# Side-chain replacements in a nanobody against Bifidobacterium CasB

The target was the CRISPR-associated protein CasB from Bifidobacterium: MANSYLAWARPRFARLQDGYLNGTYTRADLANLRNSFKKPCGSDPKASKWSLNGMDYRGYAKPTRMEQASWYAFGLYAYHQQGNQYKPMYKEGERFNKALRILADTGEDVDELYRKLLNTHNMQEAAPFCLRIIRLLNEHDIPLDHALLALDLARLNKPDSANMVRRDWSRLLD

The starting binder was a 113-residue nanobody: QVQLVESGGGLVQPGRSLRLSCAASGYDISRRSSAWYRQAPGKQRELVASILGADYTYYADSVKGRFTISRDNGKNTVYLQMNSLKPEDTAVYYCNVGGRKYWGQGTQVTVSS

Modelled complex:
Amino acid sequence: MANSYLAWARPRFARLQDGYLNGTYTRADLANLRNSFKKPCGSDPKASKWSLNGMDYRGYAKPTRMEQASWYAFGLYAYHQQGNQYKPMYKEGERFNKALRILADTGEDVDELYRKLLNTHNMQEAAPFCLRIIRLLNEHDIPLDHALLALDLARLNKPDSANMVRRDWSRLLD
Amino acid sequence: QVQLVESGGGLVQPGRSLRLSCAASGYDISRRSSAWYRQAPGKQRELVASILGADYTYYADSVKGRFTISRDNGKNTVYLQMNSLKPEDTAVYYCNVGGRKYWGQGTQVTVSS
């Protein structure tokens, strides 16, 4: 359930962030999460420690949609915060579509990148474009709620909700 | 070629105000990212304030309510109004535009009795 995932994930994003900004004790964890982004979901215990372990398991096939989305979202946070000890990039409640709008307003040339993202068929195709967007958000210190992004990604693999996610993302591009 | 020229720094007493300016050339700051960072001796550089798009602003907790970032698009200039200055605000202040892409050389602000 979405509320169950948010309750599990948000403290973990906050703890990763706190350990990086107020010390250096999660620096290696963030590196592991980045290095695992393109690996199969669940294949790296150092990344699974943060993105999967202790999650309420509800699926029969591995990985579930939510597990795969969480795997991507924790990697995306690690890229988003990379090299940035200036401002917290995880911010509860900040939706991805707001971040997309703010980024476009900065003068970055994102039209083609956003069109490519919106033309993907599932979260696996979307994840590389999300990473490219996250690197630009990093450059502009634009935060977001990576737990909400995980929910959006999971919904890209649900036939009855994927178009609603893409519509949400596209509304704020104008 | 992008150039950013900061001015307005100086030595002031606690409780006083300063206004920093950052005049940009070679880059149009209208409705784009602009920010002020600062670095105190022996500390890491930190984001003080940013303005993105038309009205999205961020302030570090330590300066909220005292500092205001703004810009004048006609002069292509970013400002930082610093009120109620404290000794802990002592730092070199850096103007930044285009995300973390373009930086000024910095202006010293010293707050001391």
């Amino acid at each position: 359930m979405a509320n169950s995932y948010l309750a599990w994930a948000r403290p973990r994003f906050a703890r990763l962030q706190d350990g990086y900004l107020n010390g250096t004790y999660t620096r290696a964890d963030l590196a592991n999460l980045r290095n695992s982004f393109k690996k199969p979901c669940g294949s790296d215990p150092k990344a699974s420690k943060w993105s999967l372990n202790g999650m309420d398991y509800r699926g029969y096939a591995k990985p579930t949609r939510m597990e795969q989305a969480s795997w991507y979202a924790f990697g995306l946070y690690a890229y988003h915060q990379q090299g940035n000890q200036y401002k917290p990039m995880y911010k509860e409640g900040e939706r991805f579509n707001k971040a997309l709008r703010i980024l476009a307003d900065t003068g970055e040339d994102v039209d083609e990148l956003y069109r490519k993202l919106l033309n993907t068929h599932n979260m696996q195709e979307a994840a590389p474009f999300c990473l490219r967007i996250i690197r630009l958000l990093n450059e502009h210190d634009i935060p977001l709620d990576h737990a909400l992004l995980a929910l959006d990604l999971a919904r890209l693999n649900k036939p009855d909700s994927a178009n609603m996610v893409r519509r949400d993302w596209s509304r704020l591009l104008d | 070629q992008v150039q950013l020229v900061e001015s307005g720094g100086g030595l002031v007493q606690p409780g006083r105000s300063l206004r920093l300016s950052c005049a940009a050339s070679g880059y149009d700051i209208s409705r784009r990212s602009s920010a002020w960072y600062r670095q105190a001796p022996g500390k890491q550089r930190e984001l003080v304030a940013s303005i993105l798009g038309a009205d999205y602003t961020y302030y570090a907790d330590s300066v909220k309510g005292r500092f205001t970032i703004s810009r004048d698009n006609g002069k292509n200039t970013v400002y930082l109004q610093m009120n109620s200055l404290k000794p802990e605000d002592t730092a070199v202040y850096y103007c930044n535009v285009g995300g973390r892409k373009y930086w000024g050389q910095g202006t010293q602000v010293t707050v001391s009795s």

The site on CasB included a helical stretch from Lys98 to Thr106, a segment from Asn138 to Pro143 running from helix into loop, and a loop carrying Tyr86, Lys87 and Lys91. The nanobody met it with all three CDR loops and some framework residues. Numbering is sequential along each chain and follows no antibody scheme. All structures and changes in binding here were computed, not measured.

## L52M

L52M gave a large predicted improvement on the starting design. In CDR2, leucine had rested against target Ile102 and Ile142. Methionine kept both and also reached Thr106, suggesting that a longer, flexible chain suited this largely nonpolar patch. Binder Ser33 gained a backbone hydrogen bond to target Thr106. This variant became the parent sequence, the base for further replacements.

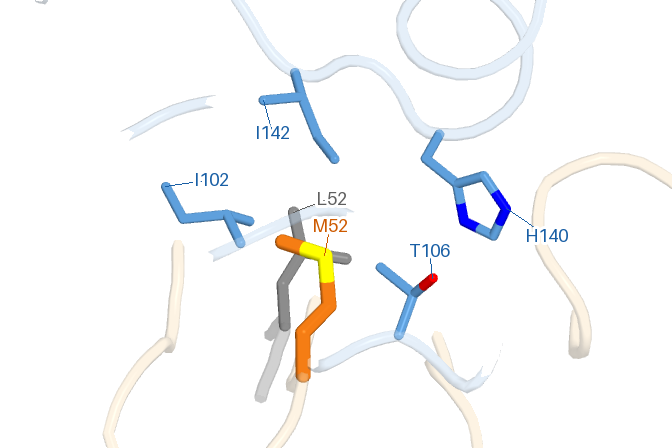
L52M, with the old side chain gray, the new one orange, and target Ile102, Thr106, His140 and Ile142 blue. Throughout, dashed lines are the polar contacts of just the one model drawn; the description keeps to bonds found in a majority of the models.

## R100K

The bottom line on R100K was much poorer predicted binding. The CDR3 arginine had formed a salt bridge with target Asp141 and hydrogen bonds with Asn138, whereas the lysine variant could not be placed reliably. Lysine keeps the charge but offers fewer hydrogen-bonding directions, which may have mattered in this parent sequence.

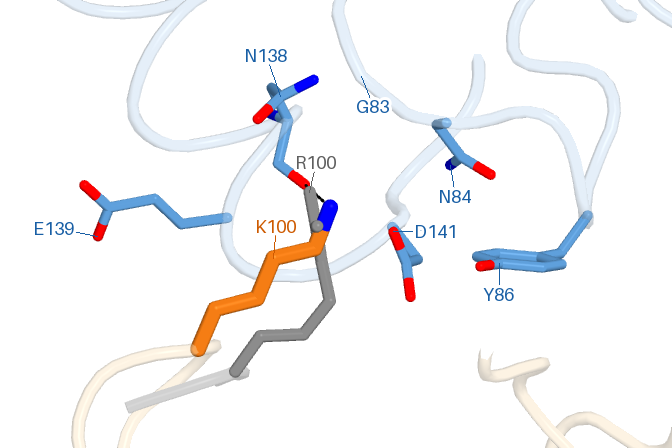
R100K beside target Tyr86, Asn138, Glu139 and Asp141.

## R32K and M52L

Introduced together, R32K and M52L impaired modelled binding. In CDR1, Lys32 traded arginine's contact with target Gly107 for a hydrogen bond to the Thr106 backbone. Binder Leu52 retained target Ile142 but lost Ile102 and Thr106. Given the earlier L52M result, losing methionine was the likelier cause.

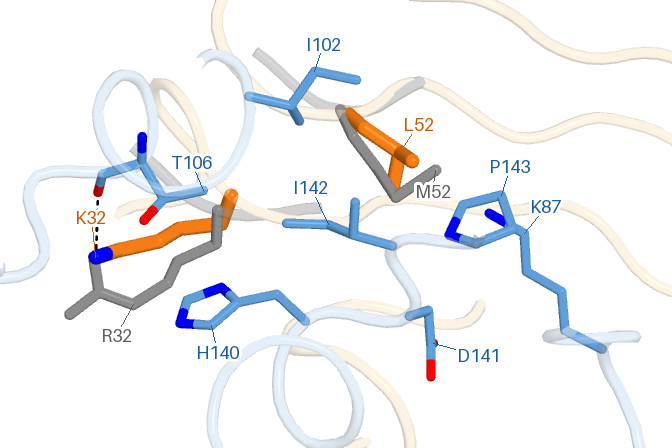
M52L and R32K, with the old binder overlaid on the new pose, near target Ile102, Thr106 and Ile142.

## Y56K and K101Y

The Y56K and K101Y variant, set against the parent sequence, was predicted to bind far more weakly. Binder Tyr56 had lain against target Arg101, Ile102 and Asp105, while binder Lys101 in CDR3 had paired with target Glu108. No dependable complex emerged, and losing either the ring or the salt bridge could have been responsible.

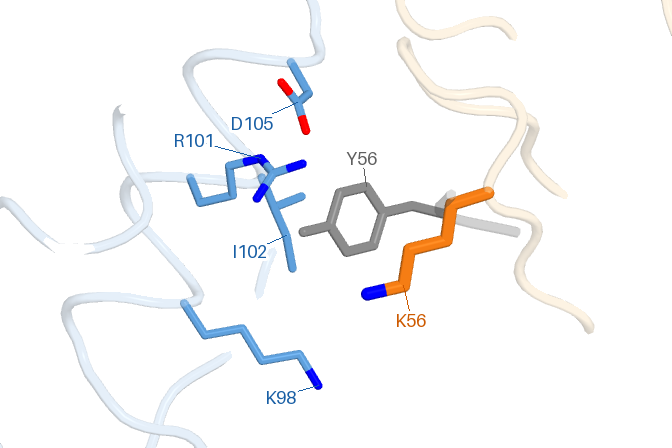
Y56K overlaid on the earlier pose, with target Lys98, Arg101, Ile102 and Asp105.

## G53S and Y56F

The computed effect of G53S with Y56F was unfavorable. In CDR2, Ser53 added hydrogen bonds to the backbone of target Asp105, but Phe56 held none of tyrosine's contacts steadily. The missing hydroxyl or an altered loop shape might explain this.

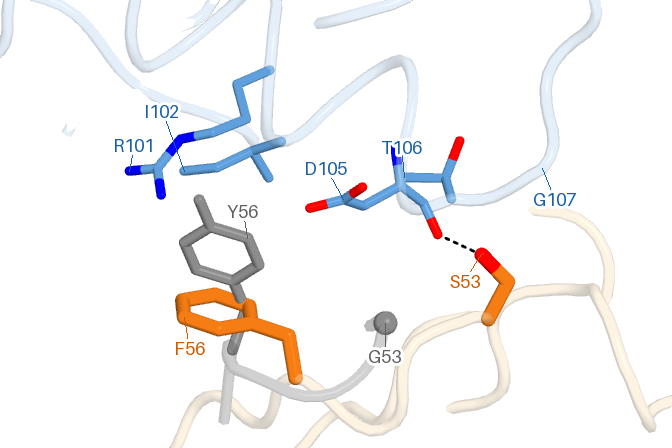
Y56F and G53S near target Arg101, Ile102, Asp105 and Thr106.

## Y58E and G99A

Y58E with G99A was a predicted improvement on the parent sequence. In CDR2, Tyr58 had simply leaned on target Lys87, whereas glutamate formed salt bridges with both Lys87 and Lys91. In CDR3, Ala99 settled against target His140 and Asp141, where glycine had offered little contact.

The pose shifted, and binder Ser33 exchanged its earlier hydrogen bonds for one to the target His140 backbone. Charge pairing and closer packing may both have helped, and both replacements were carried forward.

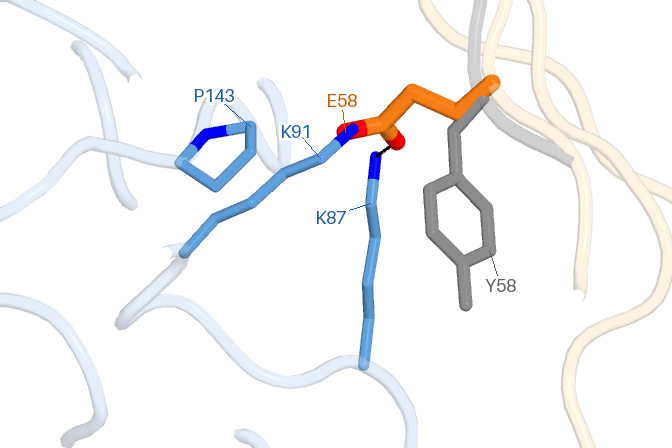
Y58E, with the old binder overlaid on the new pose, near target Lys87, Lys91 and Pro143.

## R31Y and G53D

R31Y with G53D came out at much poorer predicted binding. Arg31 in CDR1 had touched target Thr106, and binder Gly53 had sat just beside target Asp105. The variant had no trustworthy placement, so repulsion between the two aspartates was only a plausible explanation.

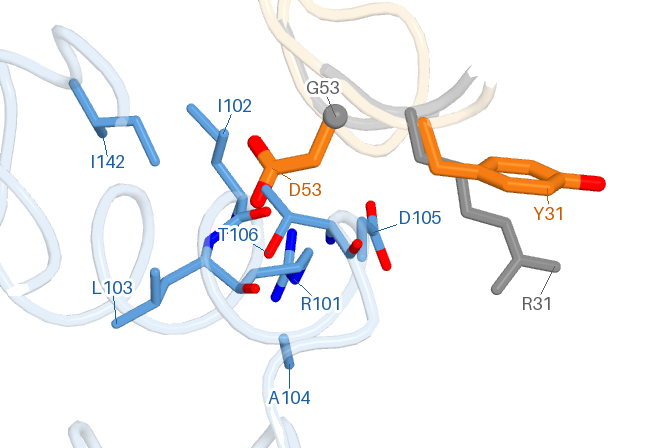
G53D and R31Y overlaid on the earlier pose, near target Ile102, Asp105 and Thr106.

## R32K and Y56W

In this binder, R32K and Y56W together improved modelled binding. Binder Arg32 had rested on target His140, while lysine hydrogen-bonded to the Thr106 backbone. Binder Trp56 kept an aromatic surface against target Lys98 and Ile102, gave up Arg101 and added a hydrogen bond to Asp105. Both entered the parent sequence, although this variant alone could not divide the credit.

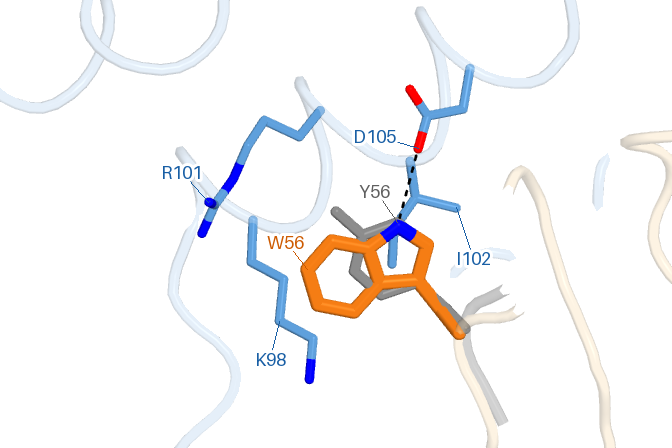
Y56W beside target Lys98, Arg101, Ile102 and Asp105.

## K32R and S34T

The K32R and S34T variant was predicted to bind about as well as the parent sequence. Arginine here preserved lysine's hydrogen bond to the target Thr106 backbone, and binder position 34 made no lasting contact as either serine or threonine. Neither replacement was kept.

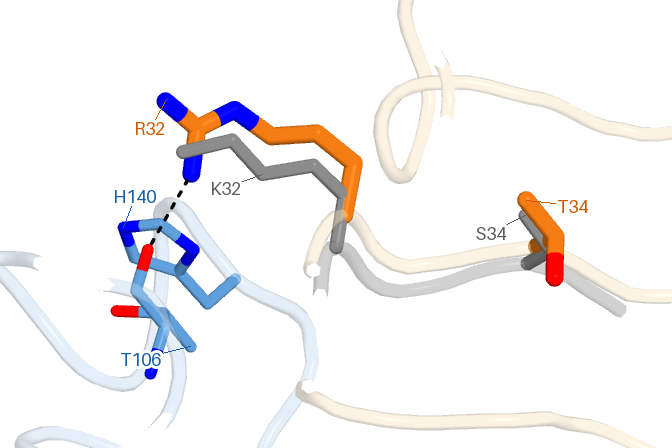
K32R and S34T with target Thr106 and His140.

## K32R

On its own, K32R had an unfavorable computed effect. Arginine now only grazed target Thr106, Glu108 and His140, and the backbone hydrogen bond was gone. Together with the preceding variant, this suggested that the bond mattered and that lysine made it more dependably.

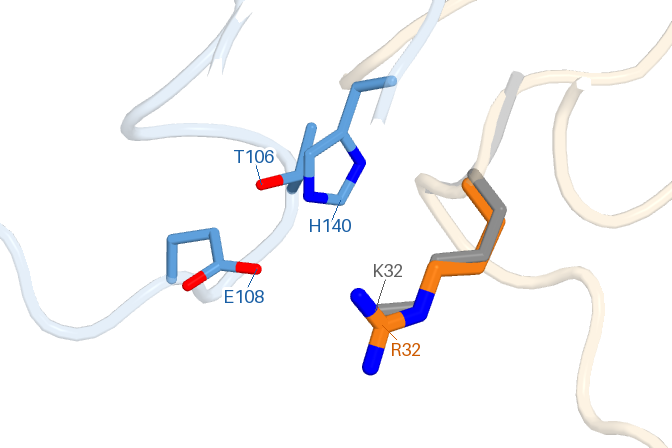
K32R near target Thr106, Glu108 and His140.

## W56Y and R100K

W56Y with R100K brought essentially no predicted change, and the parent sequence stayed. Binder Tyr56 lost the hydrogen bond to target Asp105 but kept the packing. Binder Lys100 held the salt bridge to target Asp141 and the bond to the Asn138 backbone, losing the one to its side chain. The earlier cost of R100K therefore seemed to depend on the surrounding interface.

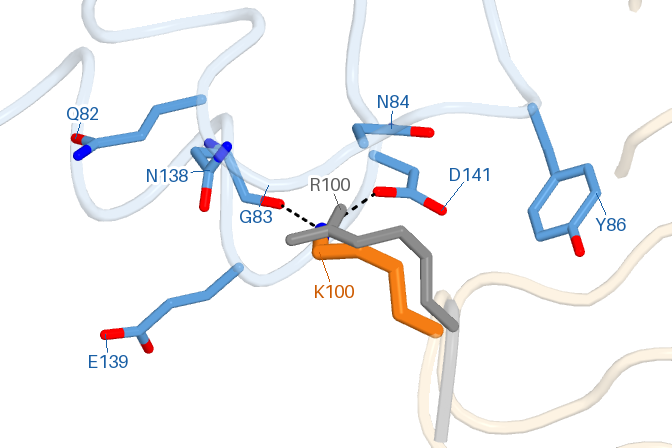
R100K with target Asn84, Tyr86, Asn138 and Asp141.

## W56Y

For W56Y alone, the upshot was that predicted binding was unaffected. Tyrosine covered target Lys98 and Ile102 as tryptophan had, so the indole's hydrogen bond to Asp105 appeared dispensable. The parent sequence retained tryptophan.

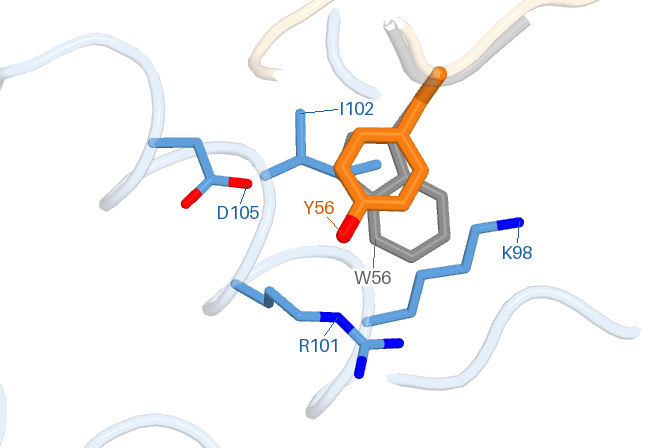
W56Y beside target Lys98, Arg101, Ile102 and Asp105.

## R31Y and G53T

When introduced together, R31Y and G53T severely impaired modelled binding. Binder Arg31 had hydrogen-bonded to the target Asp105 backbone, and binder Gly53 had skimmed target Ile102 and Asp105. No convincing arrangement was found for the variant. Branched threonine may have crowded the loop, though losing arginine could also have hurt.

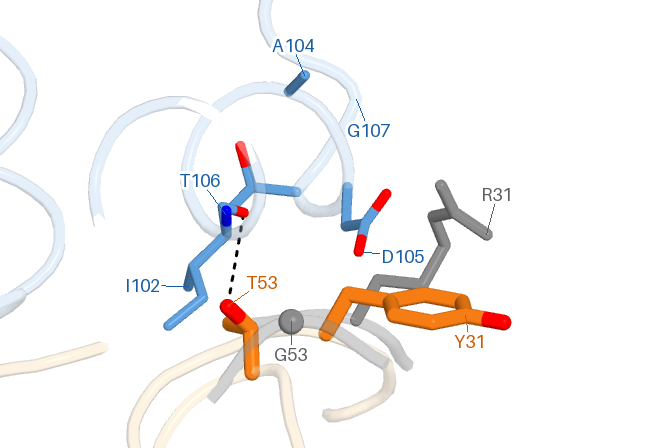
R31Y and G53T near target Ile102, Asp105 and Thr106.

## W56Y and A99G

Compared with the parent sequence, the W56Y and A99G variant was expected to be a far weaker binder. Binder Tyr56 still met target Lys98 and Ile102, but glycine gave up alanine's packing against target His140 and Asp141. Since W56Y alone had been neutral, the loss pointed to alanine's methyl group.

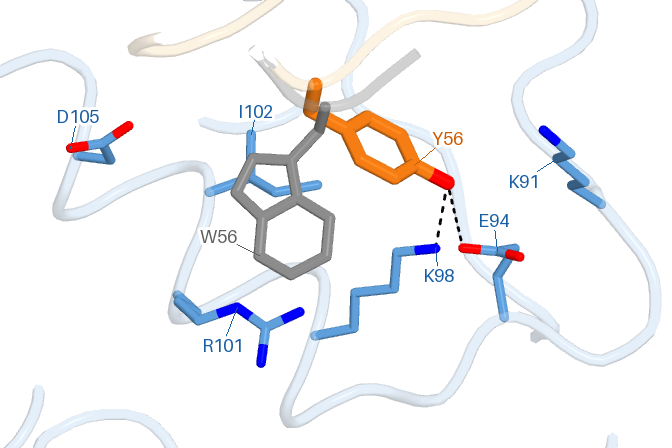
W56Y with target Lys98, Arg101, Ile102 and Asp105.

## G53D

The computed effect of G53D alone was strongly unfavorable, and the variant found no reliable position on CasB. Glycine had lain close to target Ile102 and Asp105. Charge repulsion may have contributed, but the serine and threonine variants had also lost ground, hinting at a need for glycine's small size or backbone freedom.

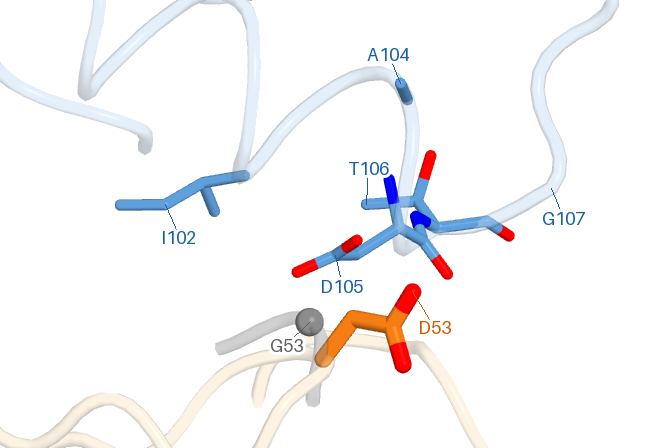
G53D overlaid on the earlier pose, near target Ile102, Asp105 and Thr106.

## M52Y

M52Y was a predicted regression from the parent sequence. Tyrosine kept methionine's contacts with target Ile102 and Pro143 but lost Ile142. Binder Arg31 and Lys32 also lost their hydrogen bonds to the target backbone, so the rigid ring probably disturbed the fit of CDR1.

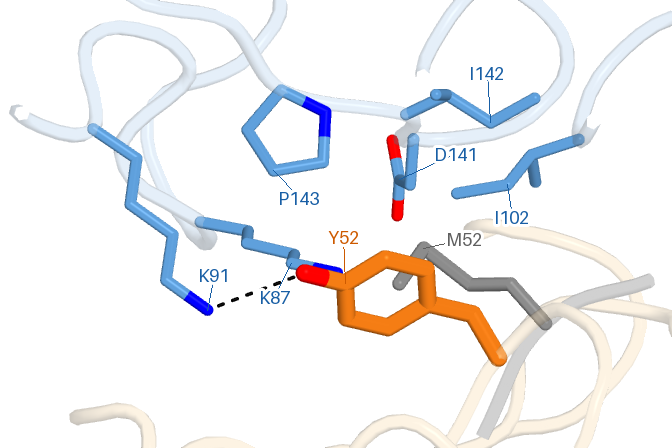
M52Y beside target Ile102, Ile142 and Pro143.

## S33T and W56Y

The verdict on S33T with W56Y was improved predicted binding, and both were kept. In CDR1, Thr33 retained serine's hydrogen bond to the target His140 backbone. Binder Tyr56 lost the bond to target Asp105 and lay against Lys98, Arg101 and Ile102. Because W56Y alone had been neutral, threonine was the likelier contributor, although its unchanged contact did not explain why.

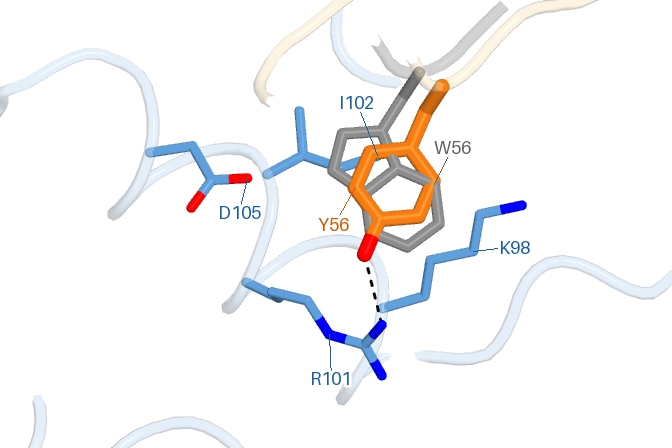
W56Y near target Lys98, Arg101, Ile102 and Asp105.

## The final design and what the predictions favored

That last variant was the best overall, with far better predicted binding than the start. It carried R32K, S33T, L52M, Y58E and G99A: QVQLVESGGGLVQPGRSLRLSCAASGYDISRKTSAWYRQAPGKQRELVASIMGADYTEYADSVKGRFTISRDNGKNTVYLQMNSLKPEDTAVYYCNVGARKYWGQGTQVTVSS

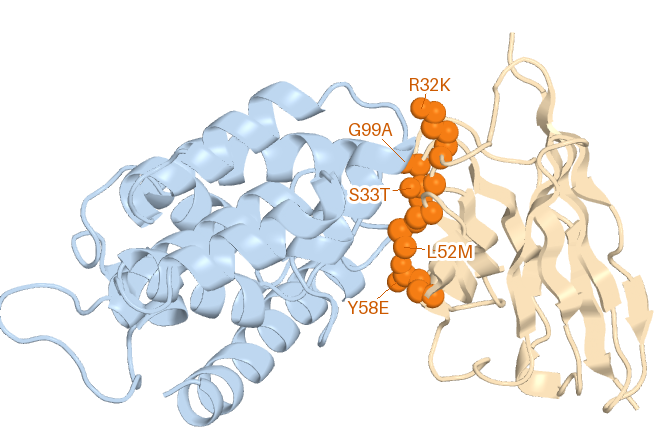
The final complex, with the target pale blue, the binder pale orange and side chains that differ from the start as orange spheres.

In CDR2, the predictions favored flexible methionine at position 52 against the nonpolar patch around target Ile142, and tyrosine or tryptophan at 56 against target Lys98 and Ile102. Glutamate at 58 complemented target Lys87 and Lys91, though it was never tested alone.

In CDR3, they favored alanine at 99 against target His140 and Asp141, and a positive side chain at 100 for Asp141, with arginine the safer choice. In CDR1, they favored Lys32 and probably Thr33, both bonding to the target backbone. Framework Tyr37, Arg45 and Trp103 packed around target Tyr86 but were never varied.

The binder replacements to avoid were aspartate at 53, leucine or tyrosine at 52, and glycine at 99. Serine or threonine at 53, lysine or phenylalanine at 56, and tyrosine at 31 or 101 also looked risky, but were seen only in pairs.